Minibinder variants against a glutaredoxin-like protein

The target is a glutaredoxin-like protein from Saccharomycetales, possibly one domain of it.

Target sequence: MRISQYLLKSVTFYTRPQCGLCGTAKTNLMAAGKTVPFDYKEVNIDEPENKEFYDLYAFDVPVMKFEDGSSEKIVMHRITTEQAIETLNSL

Starting binder sequence: SEEAKKYLKYYLSLSDEEWDELVKKFKKGEGVEEGKKGFMALGDAANMLVGKDPEAEDLAYKLYSMAKYPGEYPKDEFKEAVKKLAELLEKNS

Folding the sequences together gives this model.
Amino acid sequence: MRISQYLLKSVTFYTRPQCGLCGTAKTNLMAAGKTVPFDYKEVNIDEPENKEFYDLYAFDVPVMKFEDGSSEKIVMHRITTEQAIETLNSL
Amino acid sequence: SEEAKKYLKYYLSLSDEEWDELVKKFKKGEGVEEGKKGFMALGDAANMLVGKDPEAEDLAYKLYSMAKYPGEYPKDEFKEAVKKLAELLEKNS
Repeated sequence: MRISQYLLKSVTFYTRPQCGLCGTAKTNLMAAGKTVPFDYKEVNIDEPENKEFYDLYAFDVPVMKFEDGSSEKIVMHRITTEQAIETLNSL
Repeated sequence: SEEAKKYLKYYLSLSDEEWDELVKKFKKGEGVEEGKKGFMALGDAANMLVGKDPEAEDLAYKLYSMAKYPGEYPKDEFKEAVKKLAELLEKNS
């Protein structure tokens, strides 16, 4: 099996350009990946093709959707590295 | 951004009585779509200063919360947040 020994966990990071809060959260999230690996996906909600995510999340960026194929958790605005690890482990 | 400057100018120009009427409308669920747009644009402007000005992070979150829940805030909190954003933008221009 070429998928790693960690379960298929992913984080979708909903972001906007020129978002200082987004930069901070991304740094903390990527640091958590050193402890609990995950697949990283980034969605720029300002792109026209992403309008549905703009309508959902524009007030709340950054929005981080944590998934493992059967469960999902959403964290908005801020996250510490410790919170990201806890969220990944609780899936 | 040009949108944030437009809304900032608008909110800074409101009289105390005009703020009273706006807050009353927000509590009734009226004008909330424009309020959401306005306070989101202001929040985005504060968010651009996160990492540059230590006061920007809490201000951005406050402005975004006002955009989401405009009926939950009293007049004086709106006025102070708008004034604070103007101060931070001037300081970091």

All structures and binding effects described here are computed, and none is measured.

Variant 1 changes the binder's K to I at position 36 and M to L at position 48, both in helix 3, and D to Y at position 58 in helix 4. The starting design, which serves as the parent, has no reliable placement on the target, so these residues have no known partners. The calculation disfavors the variant. It remains unplaced, leaving no contacts to explain why.

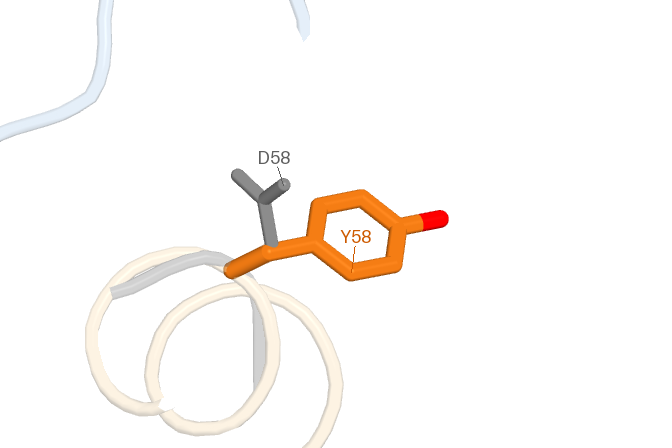
D to Y at position 58, with the parent overlaid on the variant's pose and no target residue in range; close-ups show old side chains in gray, new ones in orange and target residues in blue. Here and below, any dashes link polar atoms that lie close in one sampled model; the text follows the consensus of the predictions, so the two can differ.

Variant 2 substitutes N to K at position 47 in helix 3 and Y to H at position 64 in helix 4, neither with assignable contacts in the parent. This pair is disfavored, and the model still finds no dependable binding mode.

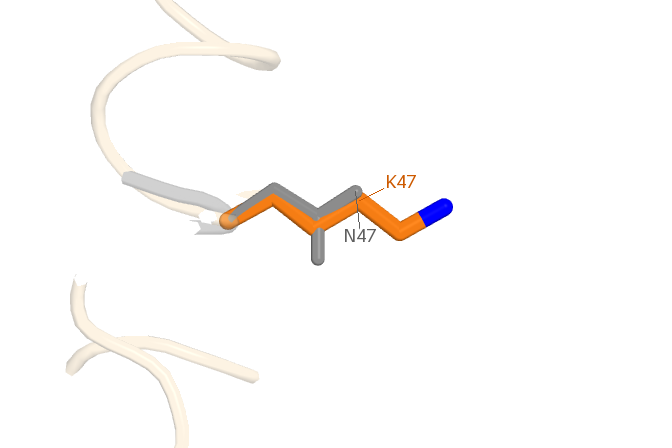
N to K at position 47, with the parent overlaid on the variant's pose and no target residue in range.

Variant 3 combines D to E at position 44 in helix 3 with D to Y at position 58 and A to V at position 67 in helix 4. The old residues again have no established partners. The result is disfavored by the calculation, and the docking stays too uncertain to interpret.

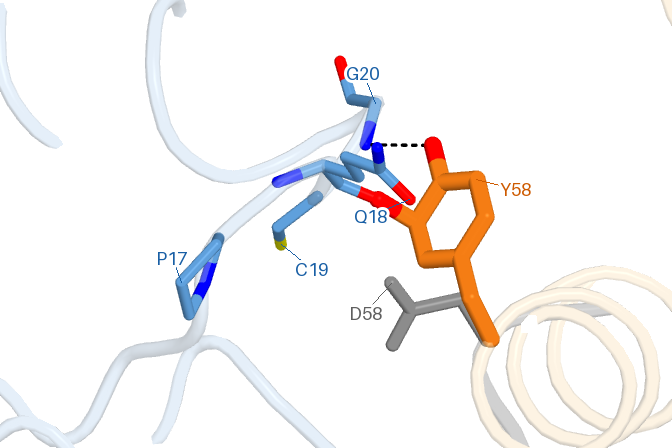
D to Y at position 58 near target P17, Q18, C19 and G20, with the parent overlaid on the variant's pose.

Variant 4 makes M to L at position 48, Y to K at position 61 and K to Y at position 68, the last two in helix 4 of the unplaced parent. The calculation disfavors this set. No credible interface emerges, and the starting design remains the parent.

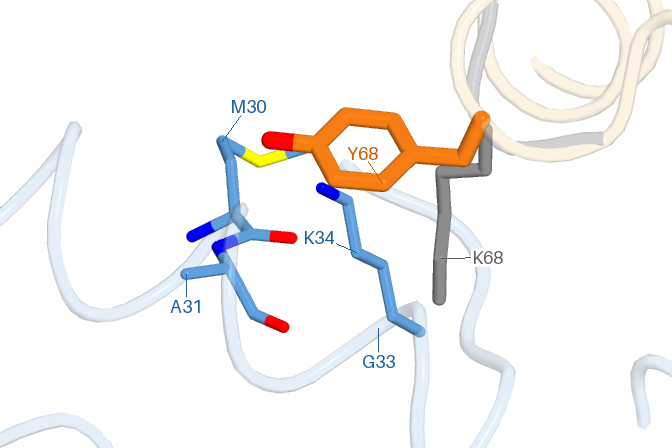
K to Y at position 68 near target M30, A31, G33 and K34, with the parent overlaid on the variant's pose.

Variant 5 has M to K at position 40 in helix 3 and Y to Q at position 61, where the parent has no defined contacts. It is favored by the calculation and becomes the parent. The binder now takes a definite pose. Its K40 lies against target A58 and F59, despite the like charge of target R16 nearby. Its Q61 rests on target L21, H77 and R78 and hydrogen bonds to H77. Lysine's hydrocarbon stem and glutamine's smaller, polar side chain may suit these mixed surfaces, but their contributions cannot be separated.

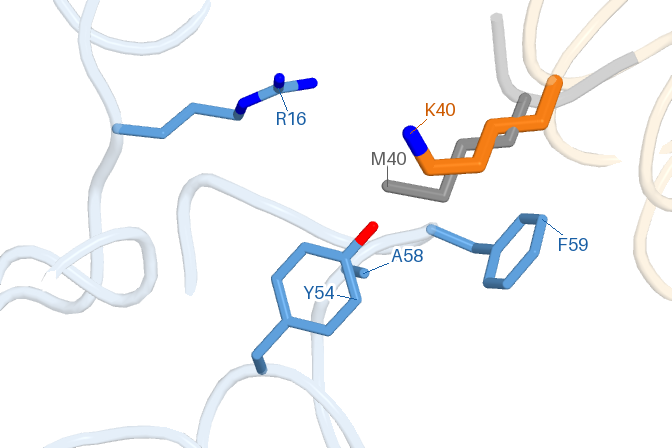
M to K at position 40, with target R16, Y54, A58 and F59.

Variant 6 alters helix 1, with E to D at position 2 and Y to E at position 10. Neither old residue touches the target consistently. The calculation favors the pair, and both substitutions carry forward. The new residues also make no lasting contact, though binder Q61 gains a hydrogen bond to target R78. Any effect is presumably indirect.

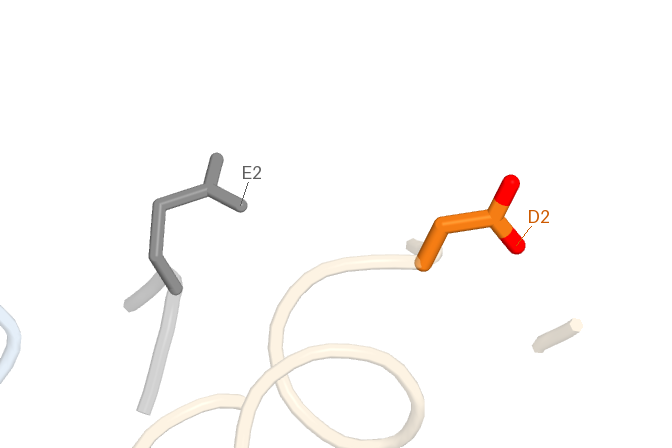
E to D at position 2, with the parent overlaid on the variant's pose and no target residue in range.

Variant 7 brings N to D at position 47, V to S at position 50 in the following loop, and E to W at position 57 in helix 4. Binder N47 sits against target C19 and L21 and hydrogen bonds to the backbone of G20 and L21. V50 covers target G20 and L21, while E57 touches L21 and holds R78 through a salt bridge and a backbone hydrogen bond. The variant is strongly disfavored and loses its defined pose. Altered hydrogen bonding, lost nonpolar cover and a missing charge pair could each contribute.

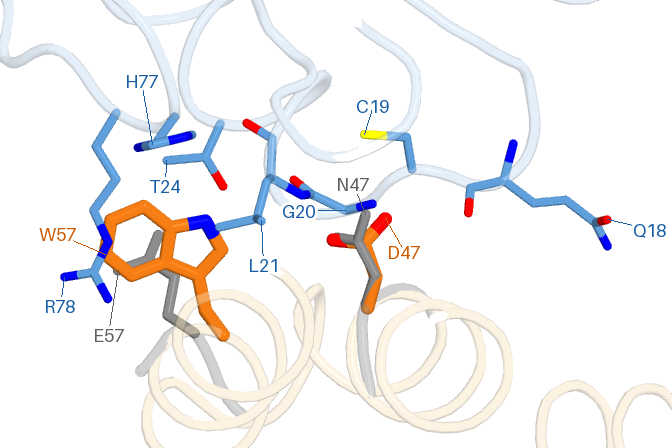
E to W at position 57 and N to D at position 47, overlaid on the parent's pose near target C19, G20, L21 and R78.

Variant 8 changes K to A at position 36, V to P at position 50 and E to Q at position 57. In the parent, K36 leans on target F59, V50 on G20 and L21, and E57 on L21 and its charge partner R78. The calculation strongly disfavors the combination, which cannot be placed reliably. Glutamine keeps glutamate's shape without its charge, but alanine's short reach or proline's backbone constraint may matter as well.

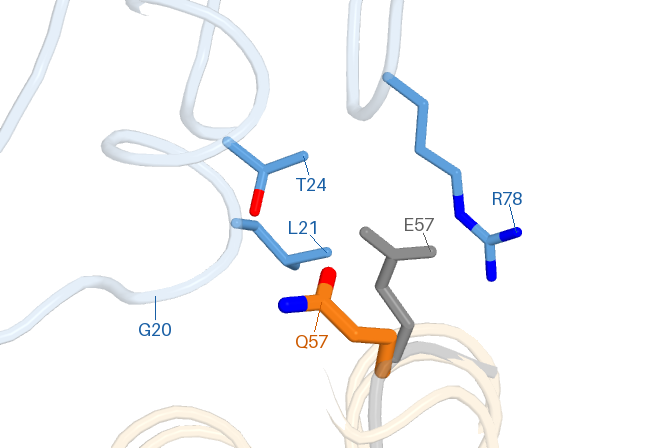
E to Q at position 57, overlaid on the parent's pose near target G20, L21, T24 and R78.

Variant 9 pairs E to Y at position 57 with Y to S at position 64, replacing a partner of target R78 and a ring that rests on target F59. It is disfavored by a large margin, and the pose becomes uncertain. Tyrosine cannot form the salt bridge, and serine is probably too small to cover F59.

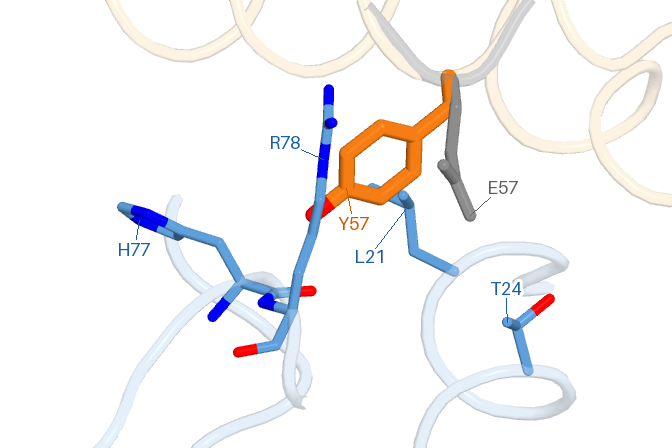
E to Y at position 57, overlaid on the parent's pose near target L21, T24, H77 and R78.

Variant 10 introduces G to A at position 43 in helix 3, Q to H at position 61, and P to I at position 70 in the loop after helix 4. Only Q61 has steady contacts, touching target H77 and hydrogen bonding to H77 and R78. The calculation strongly favors this variant, making it the parent. Binder H61 fits against target L21, H77 and R78 and keeps the hydrogen bond to R78, while A43 and I70 make no persistent contact. The flat, polar ring may fill the site better, and alanine may steady the helix, but no substitution is tested alone.

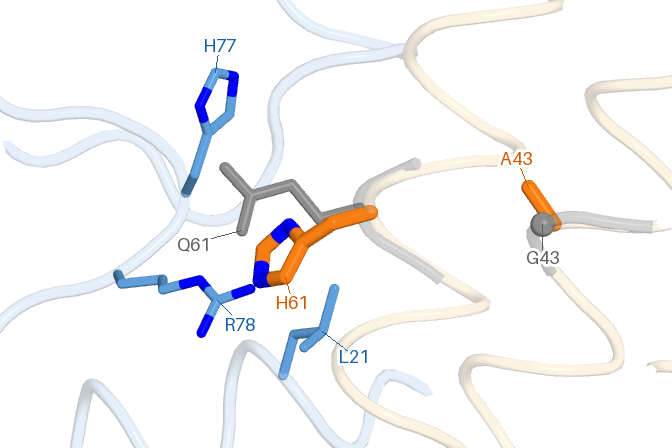
Q to H at position 61 and G to A at position 43, with target L21, H77 and R78.

Variant 11 makes H to S at position 61 and Y to M at position 64. The parent's H61 meets target L21, H77 and R78, and its Y64 now spans target L21 and F59. This pair is heavily disfavored, with no trustworthy pose. Removing both rings probably leaves the surface around L21 poorly covered.

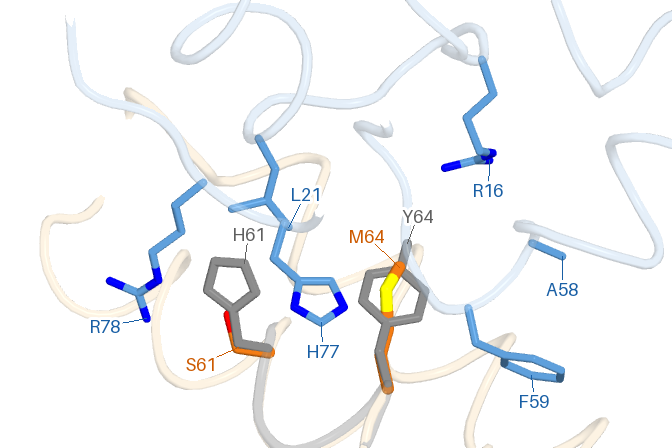
H to S at position 61 and Y to M at position 64, overlaid on the parent's pose near target L21, F59, H77 and R78.

Variant 12 substitutes V to E at position 50 and D to N at position 58. V50 lies over target G20 and L21, and D58 forms a salt bridge with target R78. The calculation disfavors it sharply and no longer settles on an interface. A likely reason is that charge arrives at a nonpolar contact and disappears beside the arginine.

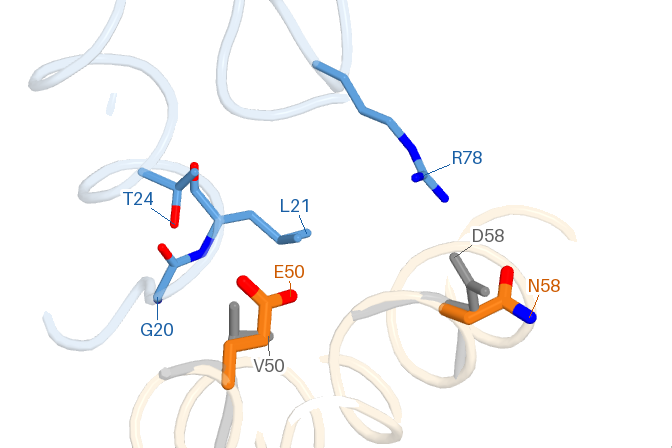
V to E at position 50 and D to N at position 58, overlaid on the parent's pose near target G20, L21, T24 and R78.

Variant 13 has M to E at position 48, which touches target Q18, and S to Q at position 93, the binder's last residue, which has no regular partner. It is disfavored by the calculation. E48 still touches Q18 and Q93 gains nothing, so the contacts do not explain the decline.

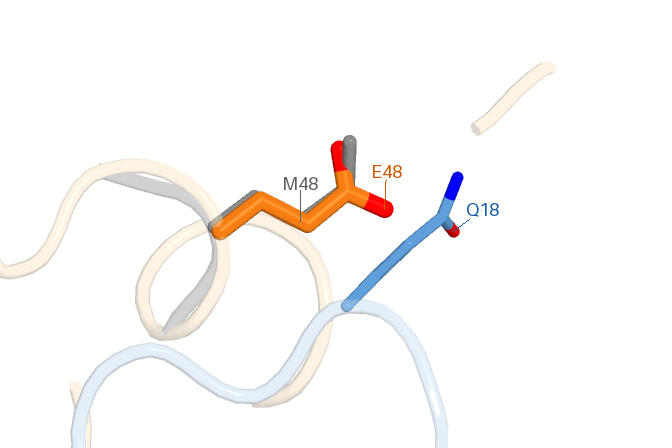
M to E at position 48, with target Q18.

Variant 14 exchanges charges, with K to E at position 40 and E to K at position 57. K40 lies on target A58 and F59 near R16, and E57 touches target L21 and pairs with R78. The variant is strongly disfavored, and its placement is unresolved. Although E40 might be expected to attract R16, K57 would face a like charge at R78, which may outweigh any benefit.

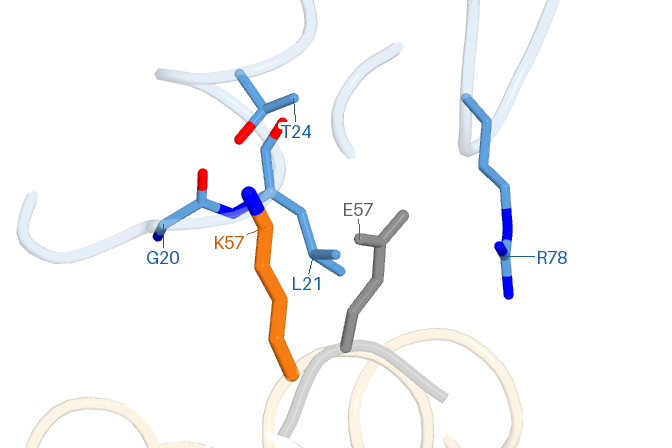
E to K at position 57, overlaid on the parent's pose near target G20, L21, T24 and R78.

Variant 15 changes Y to W at position 64 and A to T at position 67. Both old residues contact target F59, and Y64 also reaches L21. The calculation disfavors these larger side chains by a wide margin, and no clear pose survives. The fit around F59 may leave little spare room.

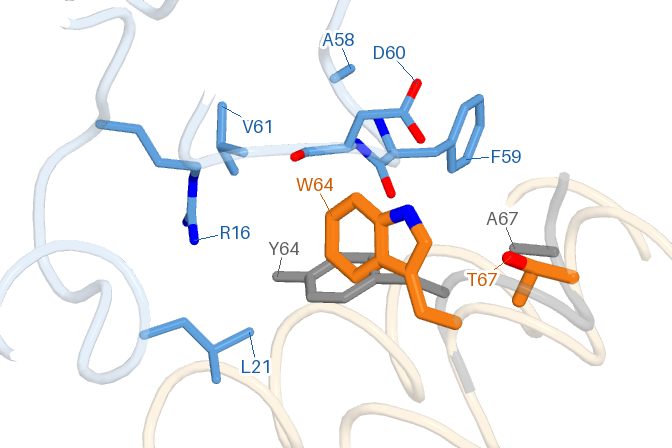
Y to W at position 64 and A to T at position 67, overlaid on the parent's pose near target L21, A58, F59 and D60.

Variant 16 combines K to L at position 36, K to F at position 40 and E to R at position 57. Both lysines rest on target F59, K40 also meets A58, and E57 pairs with target R78. This set is strongly disfavored and yields no reliable complex. Repulsion between binder R57 and target R78 is plausible, which leaves the effect of the hydrophobic substitutions unclear.

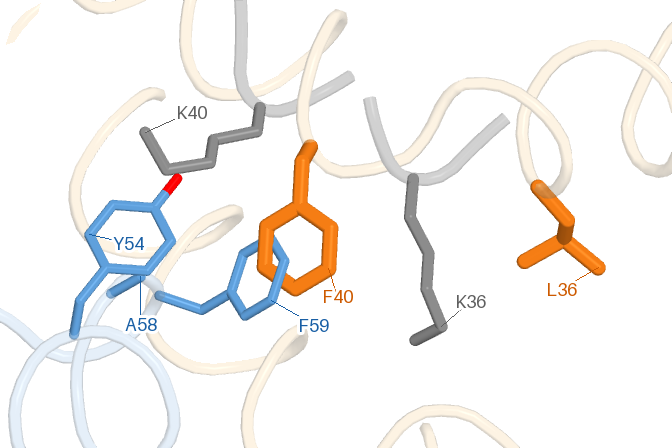
K to F at position 40 and K to L at position 36, overlaid on the parent's pose near target Y54, A58 and F59.

Variant 17 makes G to A at position 35 in helix 3, M to E at position 48 and E to D at position 87 in helix 5. Of these, only M48 regularly touches the target, at Q18. The calculation is about neutral, and the parent stays. E48 keeps the Q18 contact, while A35 and D87 add none. Taken with variant 13, this suggests that the effect of glutamate here is limited or depends on the accompanying substitutions.

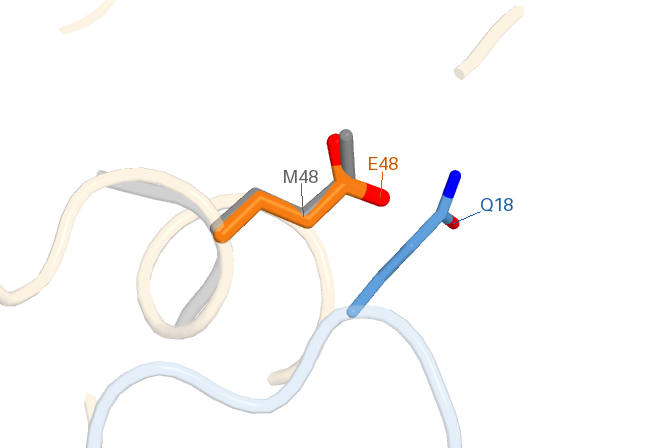
M to E at position 48 in variant 17, with target Q18.

The best design is variant 10, strongly favored over the start and with a confidently predicted interface. It carries D2, E10, K40, A43, H61 and I70.

Final binder sequence: SDEAKKYLKEYLSLSDEEWDELVKKFKKGEGVEEGKKGFKALADAANMLVGKDPEAEDLAHKLYSMAKYIGEYPKDEFKEAVKKLAELLEKNS

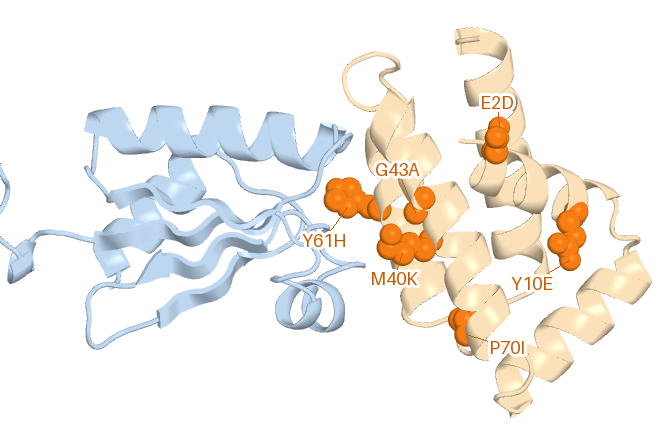
The final complex, with the target in pale blue, the binder in pale orange and side chains that differ from the start as orange spheres.

The predictions favor a binder that covers target L21 and F59 and complements the charges around them, using helices 3 and 4 and the loop between. Around L21, they favor an amide at binder position 47 to hydrogen bond with the target backbone, a small nonpolar residue such as valine at 50, a polar ring such as histidine at 61, and tyrosine at 64, which also reaches F59. The rest of F59's cover comes from a small alanine at binder position 67 and long lysines at 36, 40 and 68.

For charge pairing, the modelled interface uses acids at binder positions 57 and 58 against target R78, an acid at 44 against target R16, and the lysine at 68 against target D60. Binder position 48, beside target Q18, keeps its contact as either methionine or glutamate.

The predictions argue against removing or reversing the negative charge facing R78, replacing V50 with a polar residue or proline, giving up the rings at 61 and 64, and adding bulk at 64 and 67. Because every variant combines substitutions, these preferences are inferred from groups of changes and remain uncertain for any single position.